# Substitutions in a minibinder against a WbuC family protein

The target is a WbuC family cupin fold metalloprotein from uncultured Shewanella sp.

Target sequence: MNRTDKGVTMIKVVTNDDVNGLNQKACEVERKRAHLNLHDNENANVQRLLMAMEPETYIAPHRHIEPHKWEMLVLLTGEMDLLIFDDDGQLLSRTPMSLTSTRIVQLPAKTWHTFVAKHAGTLALEIKEGPYIAKTDKDFAPWAPLEHSQGVPACLAALRKFAVGEHVSDLFKQKS

Starting minibinder: QSSFNYNEEDDDREEMKDLMQQLLHAAEQARKGSSEQAREDMRAILELMRKRGDSPNTEEGEAIVALFLN

Backbone model:
């Protein structure tokens, strides 16, 4: 244990009101995403947060480069797909997540991935190796648009329909 | 209405972290001699950071963009 990380210092409770409030906030904001952190700060060795998202939410495909940076997501409401890619943006797998099927996924470091919500009011608990280091936390895929790029709507539409073996980079880099 | 435990500062902090990471990525792509898309992304991200006001990370972001855009 890192001596500067105090670990869990108080009882925290997440209620249905918290869940409903996060889902409502995600719906209201332009980003279509809202967070509630359960860890105390970025120095925590295990970071835990709730992430609410909507079908319009775009999470830029990325990976975590440092070899210890695993990540787990636990679906609490709604439905979403986990998409995993190779280095070139070819879809390797699509895992549908729901409260009646796959509820938990765990990703090793260096895995190109994103999530696409299929239902309004989708919320997951994210647990990941810390601490957070801004320069190395996320390595964004060069074959996909960044979150605020004009290419996002087309990419998100493609990600919703993407079949294993197709390439995201071919859909995005054409003519724009 | 927000939940009792909702903390707007947590949400703002997570978004600023993502904006800074994306700006760093776009700058690296531009240094590799990449497309006008990387430059457009840098400008858009910086504008969003500026709209958030006095972010502590905005000064580093602006310095990166100024070196590239001139």
């Amino acid at each position: 244990m890192n001596r500067t990380d105090k670990g869990v210092t108080m009882i925290k409770v997440v209620t249905n009101d918290d869940v409903n409030g996060l889902n409502q906030k995600a719906c209201e904001v332009e980003r279509k995403r809202a967070h509630l952190n359960l860890h105390d700060n970025e120095n925590a060795n295990v970071q835990r947060l709730l992430m609410a998202m909507e079908p319009e939410t775009y999470i830029a495909p990325h990976r975590h480069i440092e070899p210890h940076k695993w990540e787990m997501l636990v679906l609490l409401t709604g439905e979403m797909d986990l998409l995993i890619f190779d280095d070139d943006g070819q879809l390797l797998s699509r895992t549908p997540m729901s409260l009646t099927s796959t509820r938990i996924v765990q990703l090793p470091a260096k895995t190109w991935h994103t999530f696409v919500a299929k239902h309004a009011g989708t919320l997951a608990l994210e647990i990941k190796e810390g601490p957070y280091i801004a320069k190395t936390d996320k390595d964004f895929a060069p074959w996909a648009p960044l979150e605020h790029s004009q290419g996002v709507p087309a990419c998100l539409a493609a990600l919703r329909k993407f079949a294993v073996g197709e390439h995201v980079s071919d859909l995005f880099k054409q003519k724009s | 209405q927000s939940s009792f435990n909702y903390n707007e500062e947590d949400d703002d902090r997570e978004e600023m972290k993502d904006l800074m990471q994306q700006l760093l990525h776009a700058a690296e792509q531009a240094r590799k001699g990449s497309s006008e898309q990387a430059r457009e992304d840098m400008r858009a991200i910086l504008e969003l950071m500026r709209k958030r006001g006095d972010s502590p990370n905005t000064e580093e972001g602006e310095a990166i963009v100024a070196l590239f855009l001139n």

All structures and binding changes here are computed by a model that evaluates predicted interfaces, and none is measured.

## Round 1

The first substitution is Lys17 to Gln, in the binder's first helix. The lysine lies against the target's Tyr132 and forms a salt bridge with its Glu42.

Predicted binding is essentially unchanged, so the starting design remains the current lead. Glutamine loses the tyrosine contact but hydrogen-bonds to Glu42, which suggests that a neutral partner can stand in for the charge.

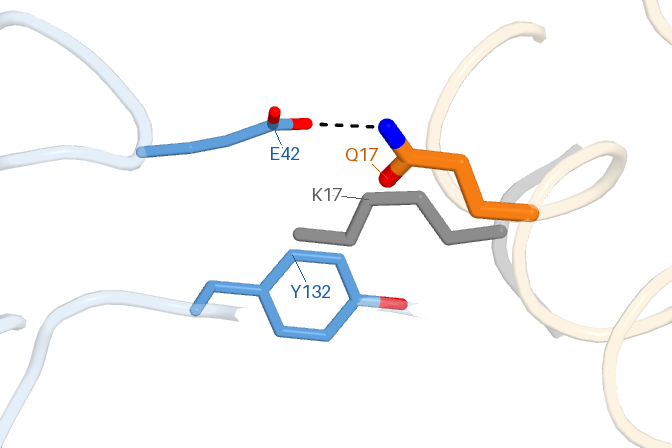
Lys17 to Gln, with the old side chain in gray, the new one in orange, and the target's Glu42 and Tyr132 in blue. The close-ups each come from a single predicted structure, whose polar contacts are dashed; some don't hold up in repeat predictions, and the text doesn't count them.

## Round 2

This round pairs Glu15 to Gln with Gln21 to Ala. Glu15 touches the target's Arg31, while Gln21 rests among target Tyr132, Lys138 and Phe140 and hydrogen-bonds to Asp137 and the Ala134 backbone.

The prediction stays level, and neither is kept. Gln15 still meets Arg31, but Ala21 retains only Phe140. The binder shifts and brings its Phe4 against target residues 12 to 14, possibly offsetting the missing contacts.

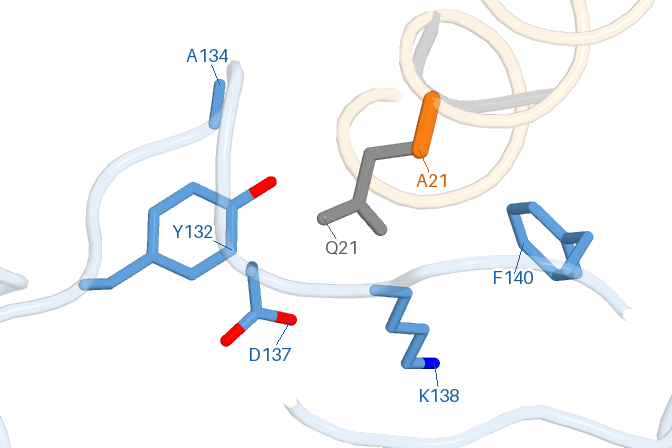
Gln21 to Ala, with target Tyr132, Ala134, Asp137, Lys138 and Phe140.

## Round 3

The substitutions are His25 to Tyr and Phe68 to Ala. His25 sits against the target's Phe140 and Leu146, whereas Phe68, in the third helix, has no lasting contact with the target.

The result is a predicted gain, and this design becomes the current lead. Tyr25 has the same partners as histidine, Ala68 stays out of contact, and the binder's N-terminus picks up target Lys12 and Val13. A larger aromatic ring may cover the hydrophobic patch better, though the two substitutions cannot be credited separately.

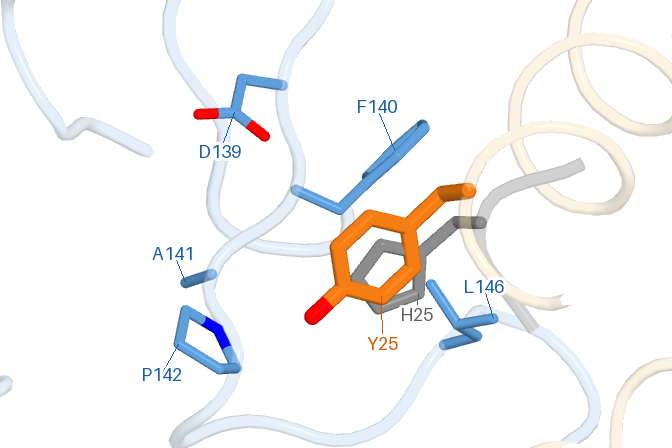
His25 to Tyr, near target Phe140, Pro142 and Leu146.

## Round 4

Next come Phe4 to Glu and Glu14 to Gln. Phe4 touches target Lys12, Val13, Val14, Leu36 and Leu38, with a backbone hydrogen bond to Val13. Glu14 lies by target His35 and hydrogen-bonds to Asn37.

Predicted binding holds steady, and the lead stays. Gln14 preserves the interactions of glutamate. Glu4 leaves the interface, while binder Ser3 and Asn5 form hydrogen bonds to target Asp18, so the N-terminus seems to have alternative ways to settle.

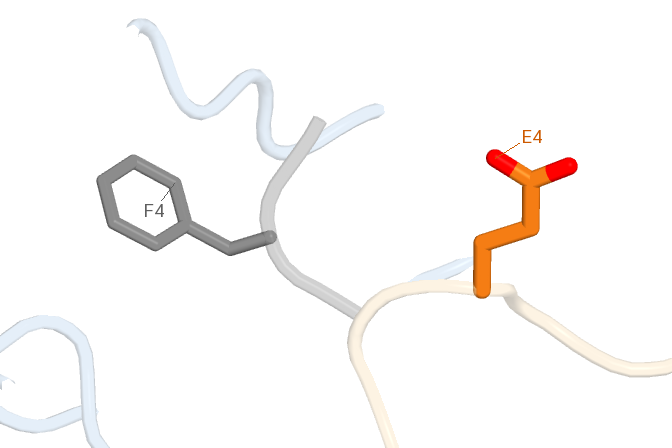
Phe4 to Glu, with the old binder laid onto the new pose and no target residue near enough to draw.

## Round 5

Phe4 to Met is combined with Gln22 to Arg. Phe4 occupies the largely hydrophobic patch around target Val13. Gln22 lies against target Phe140 and Leu146 and hydrogen-bonds to both the backbone and side chain of Glu147.

A large predicted loss follows, and the pair is dropped. The model cannot place the binder reliably, leaving no new contacts to inspect. Since position 4 tolerated glutamate, suspicion falls on Arg22, which may be too long for the space glutamine fills.

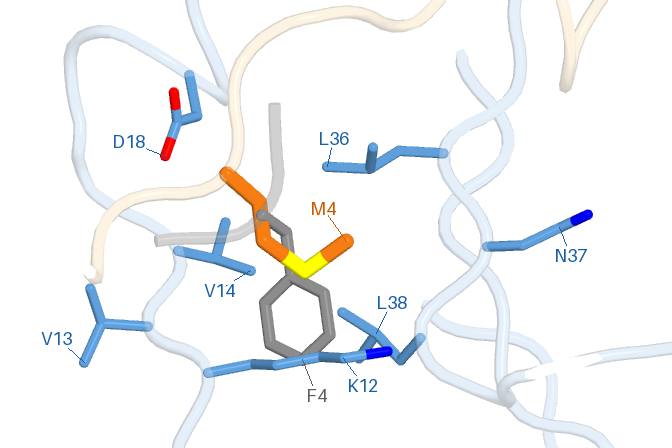
Phe4 to Met, with target residues including Lys12, Val13, Val14, Leu36 and Leu38.

## Round 6

Here the substitutions are Glu15 to Gly and Leu19 to Glu. The original side chains rest against the target's Arg31 and His148, respectively.

Together they give a predicted loss and are set aside. Gly15 only grazes Arg31, while Glu19 keeps His148 and adds a hydrogen bond to it. Glycine may loosen the helix, or a charge may suit position 19 less well than leucine does.

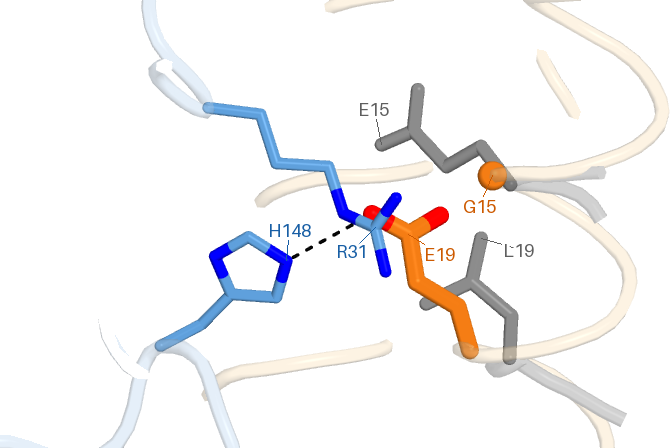
Leu19 to Glu and Glu15 to Gly, with target His148 and Arg31.

## Round 7

Leu24 to Asn alters a first-helix residue that touches Ala134 and Lys135 in a target loop.

The model sees no real difference, and the lead is retained. Asn24 makes no persistent contact, so the leucine's interaction with this loop probably contributes little.

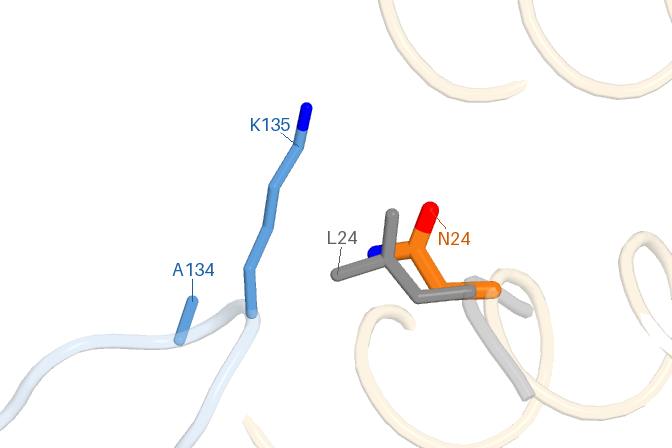
Leu24 to Asn, beside target Ala134 and Lys135.

## Round 8

Asp11 to Asn removes a charge next to a target strand. The aspartate touches target Ala34 and hydrogen-bonds to the backbone and side chain of His35.

The substitution is neutral in the prediction and is not adopted. Asn11 retains only the bond to the His35 backbone, which suggests that the charge and the other contacts are dispensable.

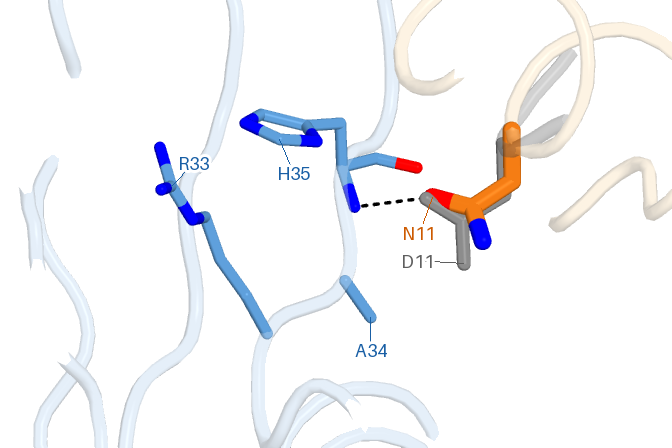
Asp11 to Asn, with target Arg33, Ala34 and His35.

## Round 9

Glu14 to Asp shortens a side chain that lies against target His35 and Asn37 and hydrogen-bonds to the latter.

Predicted binding is about the same, so Glu14 stays. Aspartate hydrogen-bonds to both target residues, apparently reaching this polar site well enough with its shorter chain.

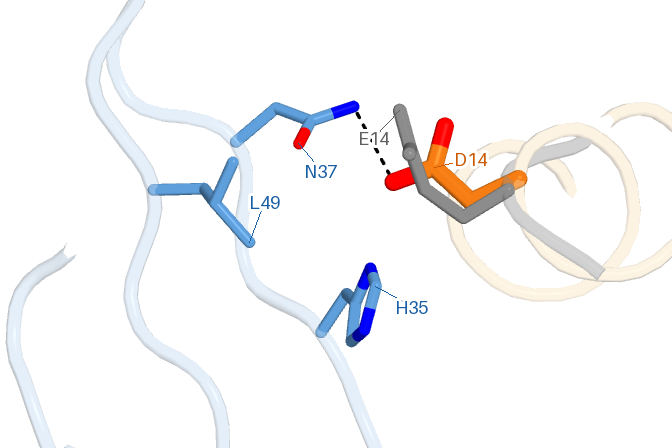
Glu14 to Asp, with target His35, Asn37 and Leu49.

## Round 10

This round joins Leu19 to His with Asp41 to Leu. Leu19 contacts target His148, and Asp41, in the binder's second helix, contacts target Leu146.

The predicted loss is large, and both are discarded. No dependable binding pose emerges. Both positions face the same target loop, so reshaping them together may spoil the fit, but either substitution could be responsible.

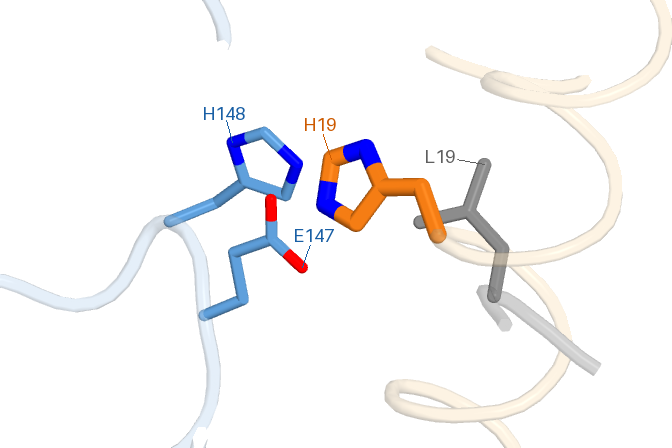
Leu19 to His, near target Glu147 and His148.

## Round 11

Tyr6 to His accompanies Glu14 to Asn. In the current lead, Tyr6 rests on Leu22 and Lys25 of a target helix, and Glu14 meets target His35 and Asn37.

No clear predicted change results, and the lead stands. His6 just brushes target Leu36, while Asn14 hydrogen-bonds to target Arg31 and His35. Binder Asp11 gains a salt bridge with target Lys25 as the N-terminus lets go of target Val13, so gains and losses may cancel.

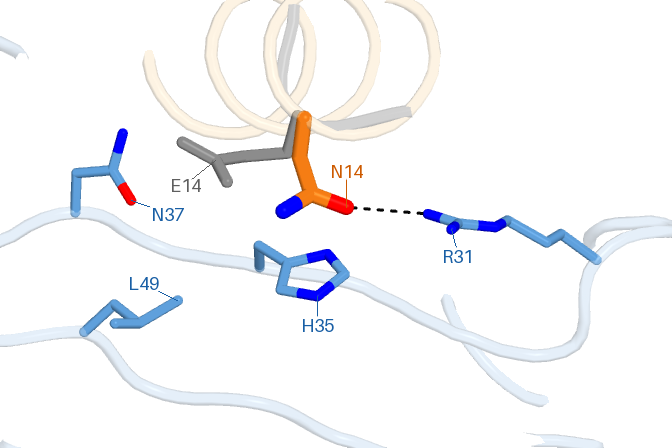
Glu14 to Asn, with target Arg31, His35, Asn37 and Leu49.

## Round 12

The substitutions are Glu8 to Tyr and Ala26 to Lys. Glu8 forms a salt bridge with the target's Lys25, and Ala26 is at the edge of contact with target Leu146.

This pair brings a large predicted loss and is not kept. Tyr8 touches Lys25 but cannot pair with its charge. Lys26 presses against Leu146, while binder Gln22 loses a hydrogen bond to target Glu147 and binder Asp41 loses Leu146. The missing salt bridge, crowding at this loop, or both could account for the result.

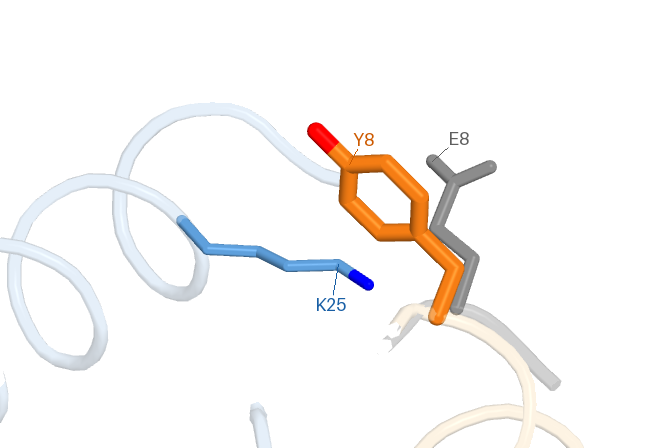
Glu8 to Tyr, beside target Lys25.

## Round 13

Gln1 to Leu changes the binder's first residue, which touches target Val13.

The prediction hardly moves, and the lead is unchanged. Leucine contacts target Ile11 as well as Val13, but hydrophobic contact from a presumably mobile chain end may be worth little.

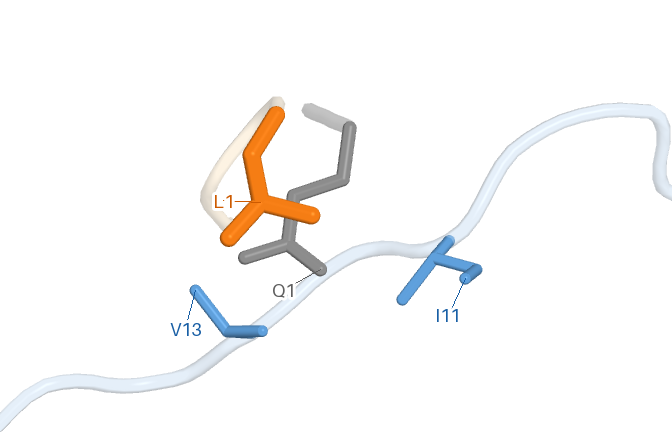
Gln1 to Leu, with target Ile11 and Val13.

## Round 14

Tyr25 to Leu replaces the aromatic ring that lies against target Phe140 and Leu146.

The outcome is a predicted loss, so tyrosine remains. Leu25 keeps Phe140 and meets Pro142 but no longer reaches Leu146, and binder Glu14 and Glu15 end up near the like-charged target Glu42 and Glu147. Hydrophobicity alone appears insufficient: a broad ring seems better at spanning this patch.

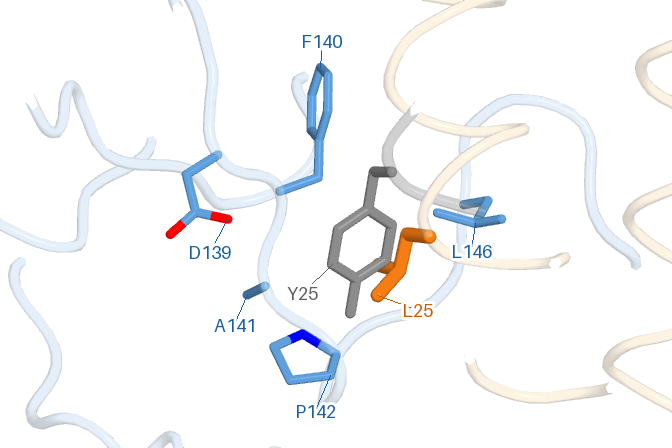
Tyr25 to Leu, with target Phe140, Pro142 and Leu146.

## Round 15

Leu19 to Lys is tried with Leu24 to Phe. Leu19 sits against target His148, and Leu24 against target Ala134 and Lys135.

The model returns a predicted loss, and neither goes forward. Phe24 keeps the same partners, but Lys19 loses touch with the target. Glu, His and Lys at position 19 have each appeared in a predicted loss, which suggests a preference for leucine, although each came with a second substitution.

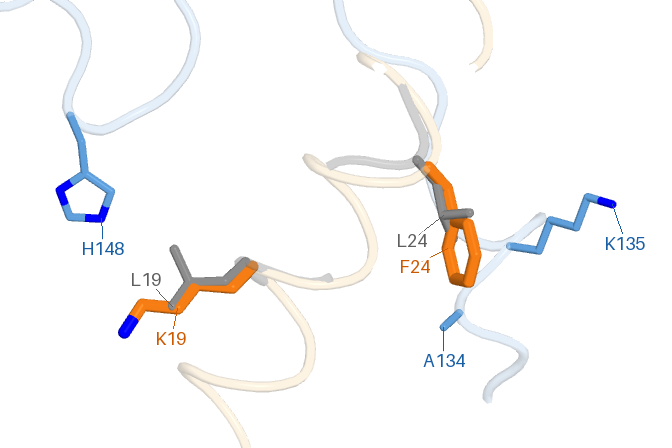
Leu24 to Phe and Leu19 to Lys, with target Ala134, Lys135 and His148.

## Round 16

Asn7 to Ile changes a residue early in the first helix that has no stable contact with the target.

This gives a predicted gain and becomes the current lead. Ile7 nestles against target Leu22 and Leu36, and binder Asp10 now touches Leu36 and hydrogen-bonds to the target's Asn37 backbone. The isoleucine probably buries hydrophobic surface that asparagine left unused, outweighing the N-terminal contacts lost at target Lys12 and Val13.

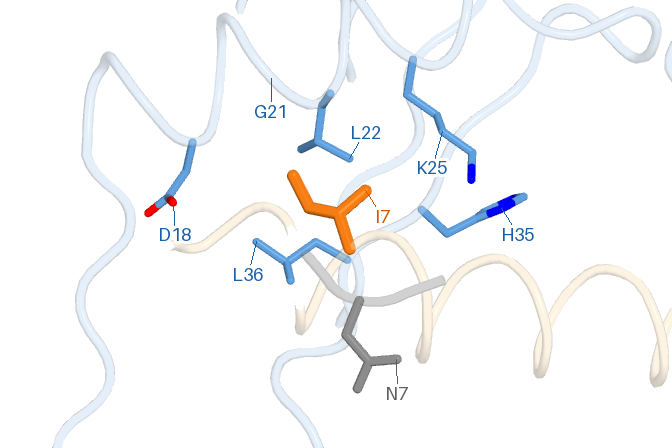
Asn7 to Ile, with target residues including Gly21, Leu22 and Leu36.

## Round 17

Arg13 to Ser shortens a side chain that makes only glancing contact with target Asn37 and Glu42.

A predicted loss keeps arginine in place. Ser13 does not engage the target, although binder Lys17 gains a salt bridge with Glu42. Such slight contacts explain little, but arginine may help through longer-range attraction to Glu42 or by favoring the helix more than serine does.

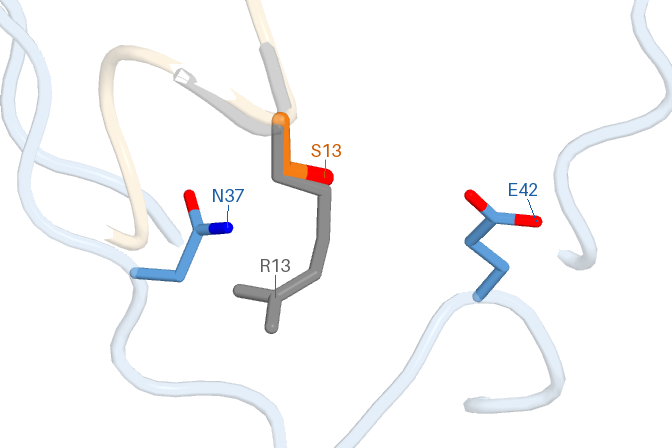
Arg13 to Ser, near target Asn37 and Glu42.

## Round 18

Tyr6 to Glu is paired with Leu48 to Ile. Tyr6 now only skims target Leu36, while Leu48, in the second helix, rests against target His148.

The pair yields a predicted gain, and both enter the current lead. Glu6 still skims Leu36 and Ile48 still meets His148, so the contacts neither explain the gain nor show which substitution supplies it.

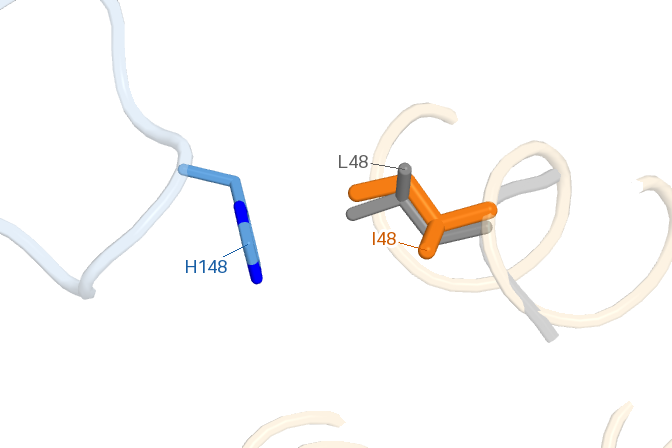
Leu48 to Ile, beside target His148.

## What the predictions favor

The best design carries Tyr6 to Glu, Asn7 to Ile, His25 to Tyr, Leu48 to Ile and Phe68 to Ala. It shows a large predicted gain over the start, with a confidently modelled interface.

Final sequence: QSSFNEIEEDDDREEMKDLMQQLLYAAEQARKGSSEQAREDMRAILEIMRKRGDSPNTEEGEAIVALALN

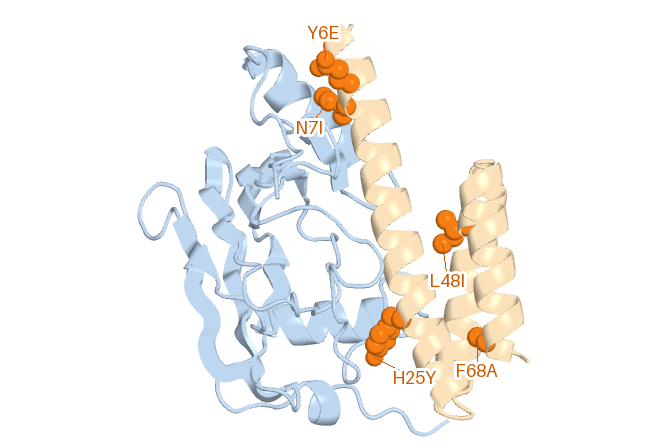
The final complex, with the target in pale blue, the binder in pale orange, and side chains that differ from the start as orange spheres.

The predictions favor a first helix anchored at two hydrophobic sites, each supported by a single substitution. Binder position 7 suits an aliphatic side chain such as isoleucine against target Leu22 and Leu36. Position 25 prefers tyrosine to leucine across target Phe140 and Leu146.

Between these anchors, the modelled interface is mostly polar. Binder Arg13 pairs with target Glu42 and fares better than serine, and binder Glu8 pairs with target Lys25. The binder's Asp18 forms salt bridges with target Arg31, Arg33 and Lys138, though it was never varied. Positions 11, 14 and 17 accept other hydrogen-bonding side chains, and positions 1 and 24 appear permissive.

The target loop from Leu146 to His148 seems least forgiving. The predictions favor keeping binder Gln22 for its hydrogen bonds to Glu147, Asp41 beside Leu146, and Leu19 and Ile48 against His148. On the less certain evidence of paired substitutions, they argue against polar or charged residues at position 19, long basic side chains at 22 and 26, leucine at 41, glycine at 15, and giving up the acid at position 8.